# Side-chain choices in a minibinder for a Bacteroidales polyketide cyclase

The target is a polyketide cyclase from Bacteroidales, or possibly one domain of it.

Target sequence: MPKIESRVGKINASEEKIFTFLSDFNNFRNLIPEDRVKDWESTEDTCSFSVEGLGRFGLRIIEKEPNKLIKITSDDKTPVSFLLWTQIKEVEENDSRLMITVDVNVNPFMAVMIKNPLQTFVDTLIDQAEKLTF

Starting binder sequence: MSPKERELLDLFRADARRPGPEIYARALDLAEELYPGITEDAEFEAALEAVFPDDPEMKREARRVWGIIMEFTRILKGQ

Computed backbone of the complex, before any changes:
């Protein structure tokens, strides 16, 4: 399907701090809502977890461009196949821009059905990222 | 089923039989014309039943993908 790009978020941190945080799945452990997300396991480049009613999910970082880009894919046991990448650009000292892009492997009917929900999803990721302290 | 919904089903079946970017693009354009602003569960279910009334496996997979996106968004929002 056509990729979905989030709105551009504004983060009051350096691109290095943002990249260092977002490029290590272990840094997400304390952000996980334990009532909703179960069985979290992670390394720097991988994570897995379960969501009740949805099943098990596994993610892997497949590309890192220092301070600029992190690309993630789903593993073979994840019920949906996708690519997700984050782009970071520092525009002034401790003032950065963040954008998230997602590409879901679905048929054209599903592509149209999920277009708006998927847009809301990536924009919500930006909303949450803007609330973090890096 | 409307004539355009029938055309969409036919394009989907053609893509499944012989996948290709041209058929995919045509199906995408037609689906966007028919369903330009799907956001709610009821709208999704109505579209799914209109195009795939006799394909329970397709409906099951579609509901799974839809449910994943909707639930992860709720989790992110703390809902």
């Amino acid at each position: 399907m056509p990729k979905i790009e989030s709105r551009v978020g504004k983060i009051n941190a350096s691109e290095e701090k943002i990249f260092t945080f977002l490029s290590d799945f272990n840094n997400f452990r304390n952000l996980i809502p334990e009532d909703r997300v179960k069985d979290w396991e992670s390394t720097e480049d991988t994570c897995s977890f379960s969501v009740e009613g949805l099943g098990r999910f596994g993610l892997r970082i497949i590309e890192k461009e220092p301070n600029k880009l992190i690309k993630i894919t789903s593993d073979d046991k994840t019920p949906v196949s996708f690519l997700l990448w984050t782009q970071i650009k520092e525009v002034e000292e401790n003032d950065s821009r963040l954008m998230i892009t997602v590409d879901v492997n679905v048929n054209p009917f599903m592509a149209v059905m999920i277009k708006n929900p998927l847009q809301t999803f990536v924009d919500t990721l930006i909303d949450q990222a803007e609330k973090l302290t890096f | 089923m409307s004539p355009k919904e029938r055309e969409l089903l036919d394009l989907f079946r053609a893509d499944a039989r012989r996948p290709g970017p041209e058929i995919y693009a045509r199906a995408l354009d037609l689906a966007e014309e028919l369903y330009p602003g799907i956001t709610e569960d009821a709208e999704f279910e109505a579209a799914l039943e209109a195009v795939f009334p006799d394909d329970p496996e397709m409906k099951r997979e579609a509901r799974r993908v839809w449910g994943i996106i909707m639930e992860f968004t709720r989790i992110l929002k703390g809902q």

Every structure and effect described here comes from a computational prediction, and none has been confirmed by experiment.

## Helix 4 and the residues around target F109

The first step applies L9Y/I69V to the starting binder. L9, in helix 1, makes no consistent contact with the target, while I69, in helix 4, rests against target I114, P117 and L118. The predicted effect is positive, and the double mutant becomes the current lead.

Y9 has no consistent target contact either, and V69 keeps the same partners with one carbon fewer. Valine may fit this hydrophobic patch more comfortably, or tyrosine may help the binder's own fold, but neither mutation is tested alone.

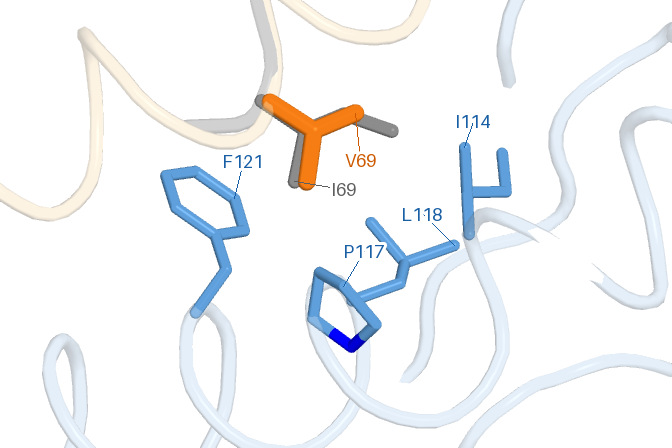
I69V beside target I114, P117, L118 and F121, with the old side chain in gray, the new one in orange and target residues in blue. Each close-up shows one of several predicted models, with close polar atoms joined by dashes; the text follows the consensus of the predictions, so the two can differ.

Next comes V51W in binder helix 3, where the valine touches target F109. Predicted affinity falls, so valine stays. Tryptophan still reaches F109 but finds no additional partner, which suggests that the large indole is awkward in a space a small side chain already fills.

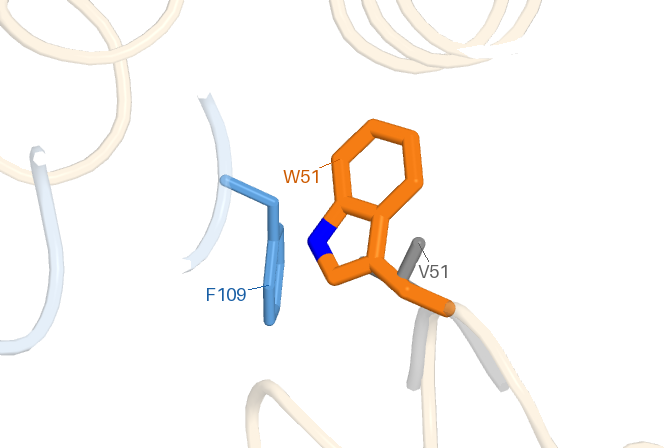
V51W next to target F109.

F72L changes a helix 4 residue that sits among target F49, V51, L54, F57 and F121. It is predicted to be harmless, but without a gain it is not carried forward. Leucine keeps L54, F57 and F121 and loses target F49 and V51, while binder T73 now meets F121. A smaller hydrophobic side chain apparently covers enough of this pocket.

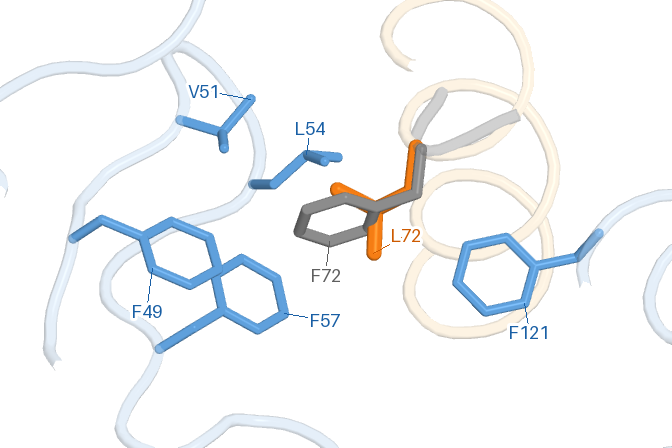
F72L among target F49, V51, L54, F57 and F121.

In helix 1, L8F replaces a leucine that only grazes target F109. Predicted affinity holds about level, and the current lead keeps L8. The new ring does settle against F109, as does binder F12, and binder E32 touches target V112. Helix 3 already covers F109, so further contact there may have little to add.

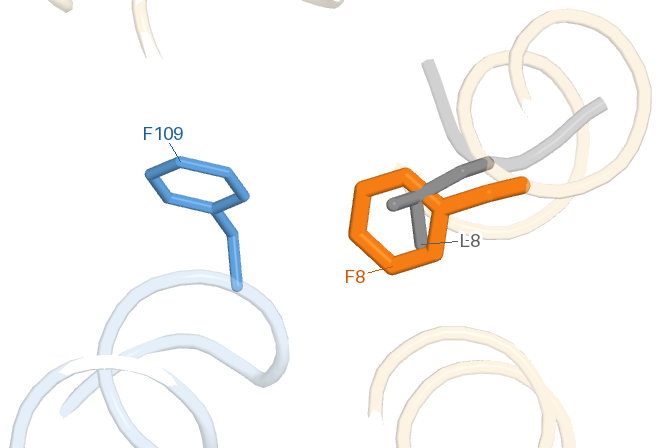
L8F alongside target F109.

F52Y adds a hydroxyl to a binder loop residue that also leans on target F109. The predicted effect is neutral, and F52 stays. Tyrosine preserves the ring contact. Elsewhere, binder F12 trades target N107 for P108, F109 and V112, while binder A27 and L28 lose target P108 and V112, respectively. These gains and losses may roughly cancel.

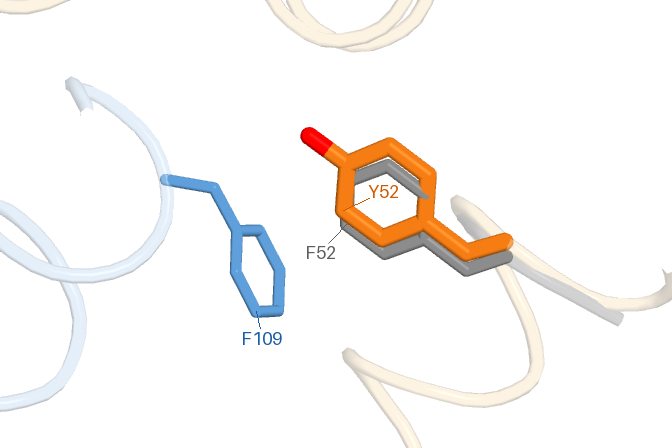
F52Y with target F109.

## Helix 2, the loop before it and the flanks of helix 4

The next step is A31K/R64E. A31, in helix 2, touches target V112, and R64, in helix 4, lies against target P79. The pair is predicted to be harmful and is dropped.

K31 reaches target V112 and M113, but E64 hardly meets P79. Binder Y24 loses its packing and backbone hydrogen bond with target M1, and binder F12 shifts from target N107 to F109. Placing a charge against hydrophobic residues could be costly, as could losing the arginine's long reach, and this step cannot separate the two.

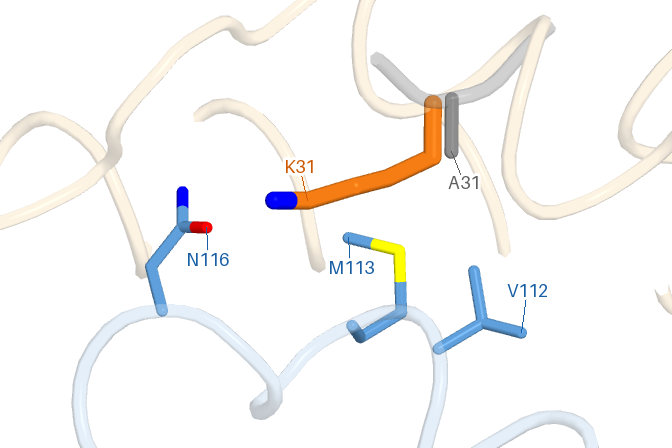
A31K near target V112, M113 and N116, with the old binder superimposed on the new pose.

T73N alters a helix 4 threonine in marginal contact with target P117, T120, F121 and T124. Predicted affinity is essentially unchanged, so T73 remains. Asparagine hydrogen-bonds to the backbone of P117 and F121 and lies against T120 and F121, while the backbone of binder I38 bonds to target N116. Polar groups must give up water to form such bonds, which may explain the lack of a net gain.

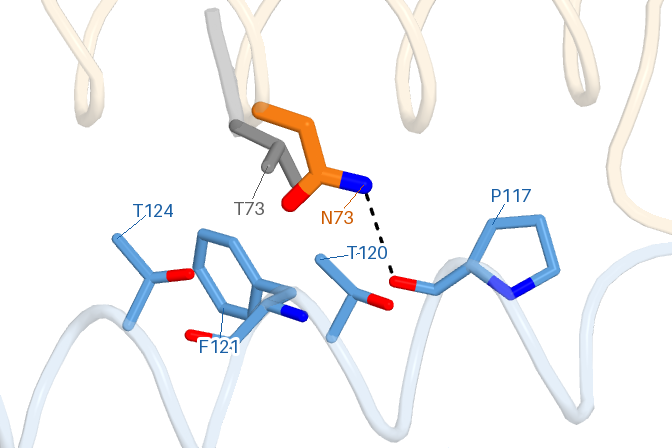
T73N facing target P117, T120, F121 and T124.

G20D falls in the loop before helix 2, where the glycine has no lasting contact with the target. Predicted affinity rises, and D20 joins Y9 and V69 in the current lead. Aspartate makes no lasting contact either, so the interface contacts do not explain the result. Replacing glycine restricts the backbone and might steady the loop.

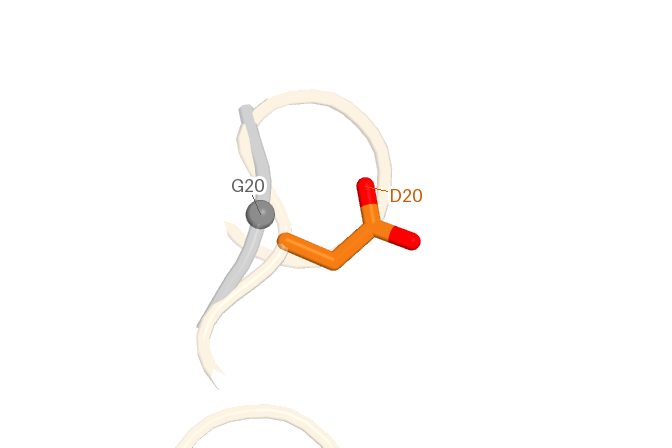
G20D, with no target residue close enough to be drawn.

## Along helix 4

Near the binder's C-terminus, K77N replaces a lysine that rests on target T124. The mutation is predicted to be harmless, though it is not adopted. The shorter asparagine only brushes target T124 and Q128, suggesting that the lysine's contact contributes little.

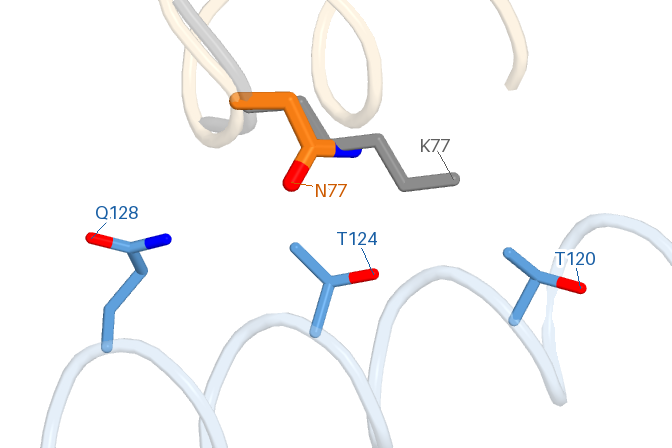
K77N near target T120, T124 and Q128.

L76Q changes the neighboring leucine, which contacts target F121, T124 and L125 and hydrogen-bonds through its backbone to target Q128. The predicted effect is again neutral, and the current lead is unchanged.

Glutamine keeps the side-chain contacts but loses the Q128 bond, and binder I75 parts from target V51. Meanwhile, binder T73 touches target T120 and bonds to the backbone of target P117, and the binder I38 backbone bonds to target N116. Near the helix end, glutamine can plausibly pack with its methylenes while leaving its amide exposed to water.

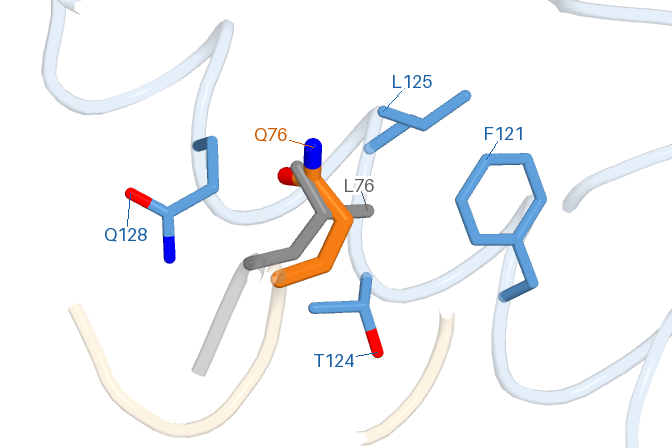
L76Q against target F121, T124, L125 and Q128.

Farther back along the helix, V65W replaces a valine in contact with target M110. Here the predicted effect is negative, and V65 is retained. Tryptophan spreads across target V80, V104, V106, M110 and I114, but binder F44 loses M110 and binder V69 loses I114. The bulky ring seems to win its contacts at the expense of its neighbors, so touching more of the target need not mean fitting it better.

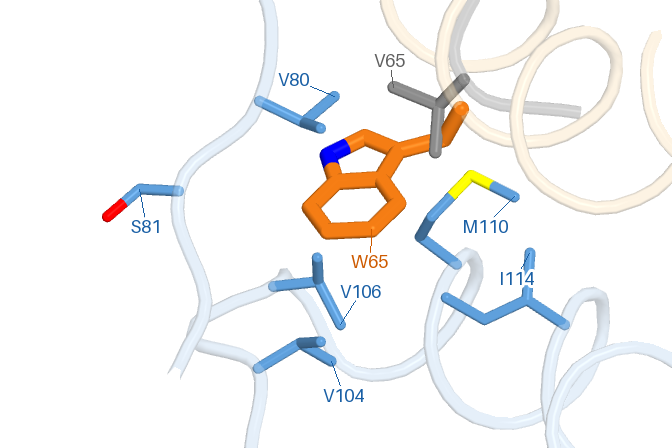
V65W among target V80, S81, V104, V106, M110 and I114.

G67K adds a long side chain where glycine just skims target L54. Predicted affinity stays about the same, and the mutation is left behind. Lysine now lies along L54, but a flexible chain at what is probably the rim of the interface may bury too little surface to matter.

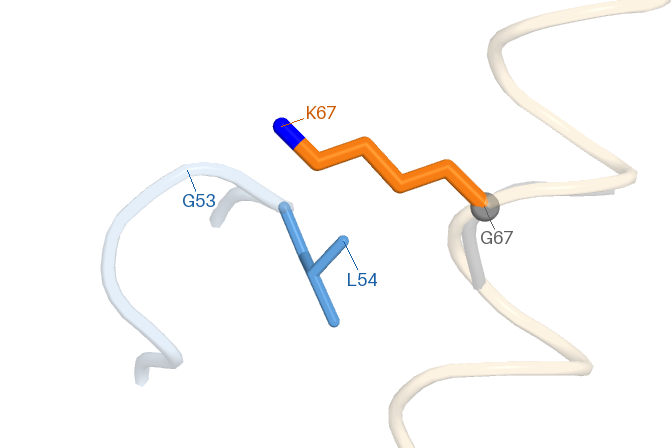
G67K beside target G53 and L54.

## Around the target stretch from N107 to N116

I38L/T39D alters the binder loop between helices 2 and 3, where I38 touches target M113 and T39 touches target N116. Predicted affinity falls, and neither mutation is kept. L38 holds on to M113, but D39 has only glancing contact with target N116 and P117, and binder A47 loses target F109. The weaker N116 contact, the added charge or leucine's different branching could each be responsible.

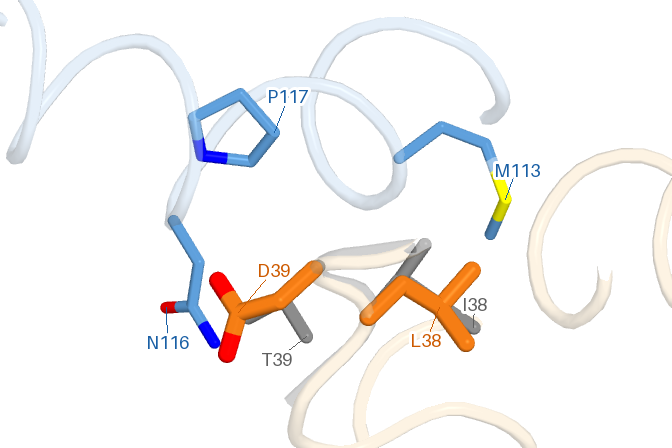
I38L/T39D with target M113, N116 and P117.

F12V shrinks a helix 1 side chain that sits against target N107. It is predicted to be helpful and becomes part of the current lead. Valine keeps the N107 contact, while binder L28 gains target P108 and the binder I38 backbone bonds to target N116. Removing the ring may let nearby parts of the binder seat better. Both added contacts also appear in variants that do not improve, however, so they are at most a partial explanation.

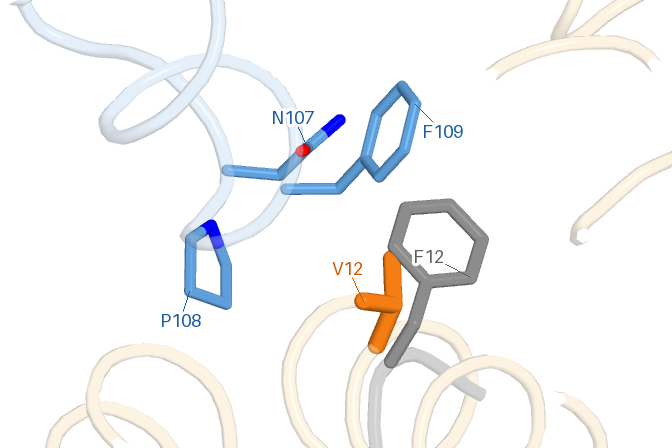
F12V next to target N107, P108 and F109.

V51K returns to the binder's helix 3 valine and its contact with target F109. The predicted effect is strongly negative, so valine stays. Lysine still touches F109, but binder A47 no longer does, and the L28 and I38 contacts gained in the previous step disappear. A new contact between binder V65 and target V106 does not compensate. A long, charged side chain probably disturbs the hydrophobic packing around F109 and is costly to shield from water.

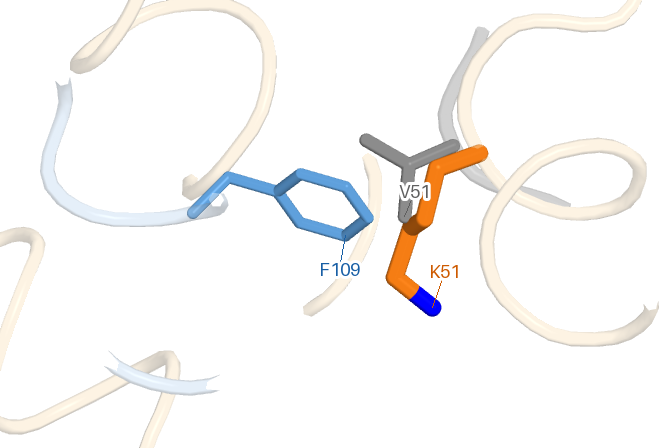
V51K beside target F109.

V51F/K77R pairs another replacement of that valine, which faces target F109, with one of the lysine resting on target T124. The combination is predicted to be harmful and is set aside.

F51 keeps the F109 contact, and R77 adds a hydrogen bond to its contact with T124. Binder Y35 gains F109, but binder A47 loses it and binder L28 loses target P108. Given the other results at binder position 51, crowding by phenylalanine is the likelier cause, although neither mutation is isolated.

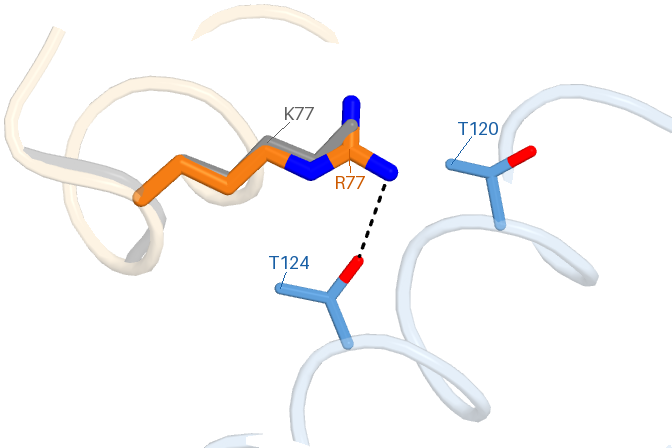
K77R near target T120 and T124.

G37N/G67Y replaces two binder glycines, G37 in the loop just within reach of target N116 and G67 in helix 4 at the edge of target L54. The predicted effect is neutral, and the current lead stands. N37 hydrogen-bonds to N116, but the binder I38 backbone stops doing so, which looks like an even trade. Y67 scarcely engages L54, and binder V69 loses target I114.

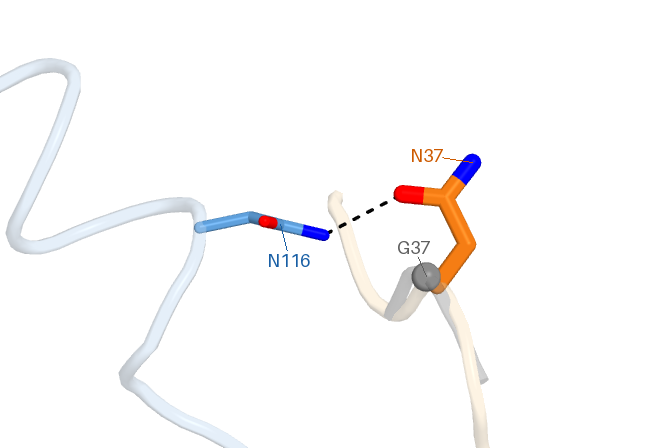
G37N with target N116.

## The whole interface

The best design overall carries L9Y/F12V/G20D/I69V. It ranks far above the starting binder in predicted affinity, and its interface is modelled with confidence.

Final binder sequence: MSPKERELYDLVRADARRPDPEIYARALDLAEELYPGITEDAEFEAALEAVFPDDPEMKREARRVWGIVMEFTRILKGQ

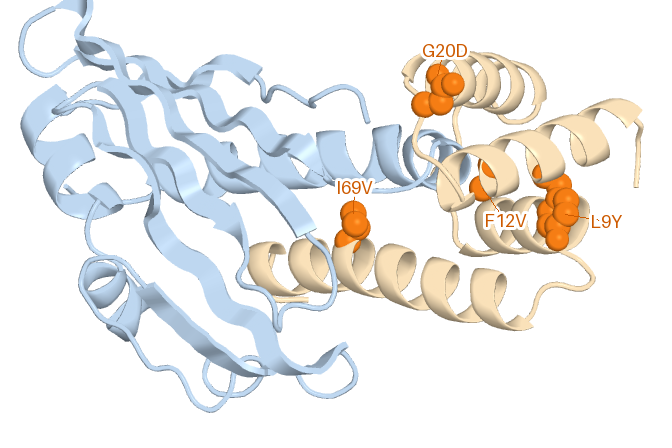
The final complex, with the target in pale blue, the binder in pale orange and the side chains of L9Y/F12V/G20D/I69V as orange spheres.

The predictions favor a close hydrophobic fit around target P108 to M113. Binder Y24, A27, L28 and A31 cover target P108 and V112. Binder A47, L48, V51 and F52 surround target F109, while binder Y35, I38, F44 and W66 meet target M113. In helix 4, V65 and V69 continue along target M110, I114, P117 and L118, and binder I68, F72, I75 and L76 cover the surface around target V51, L54, F57 and F121. Salt bridges join binder E32 to target K115 and binder E71 to target R36, though no step tests them.

Compact side chains are favored at several of these contacts. Valine is predicted to do better than every alternative tried at binder positions 51 and 65, and better than phenylalanine at 12. V69 is supported only together with Y9, and away from the interface aspartate is preferred to glycine at 20. There is more latitude elsewhere on the binder: 8 and 72 accept leucine or phenylalanine, 52 accepts tyrosine, and 67, 73, 76 and 77 take polar replacements with little predicted change.

The predictions disfavor large aromatics at binder positions 51 and 65 and, above all, lysine at 51. A31K/R64E and I38L/T39D are also disfavored as pairs. Extra hydrogen bonds or contacts bring no reliable predicted gain, particularly when they displace packing that is already in place.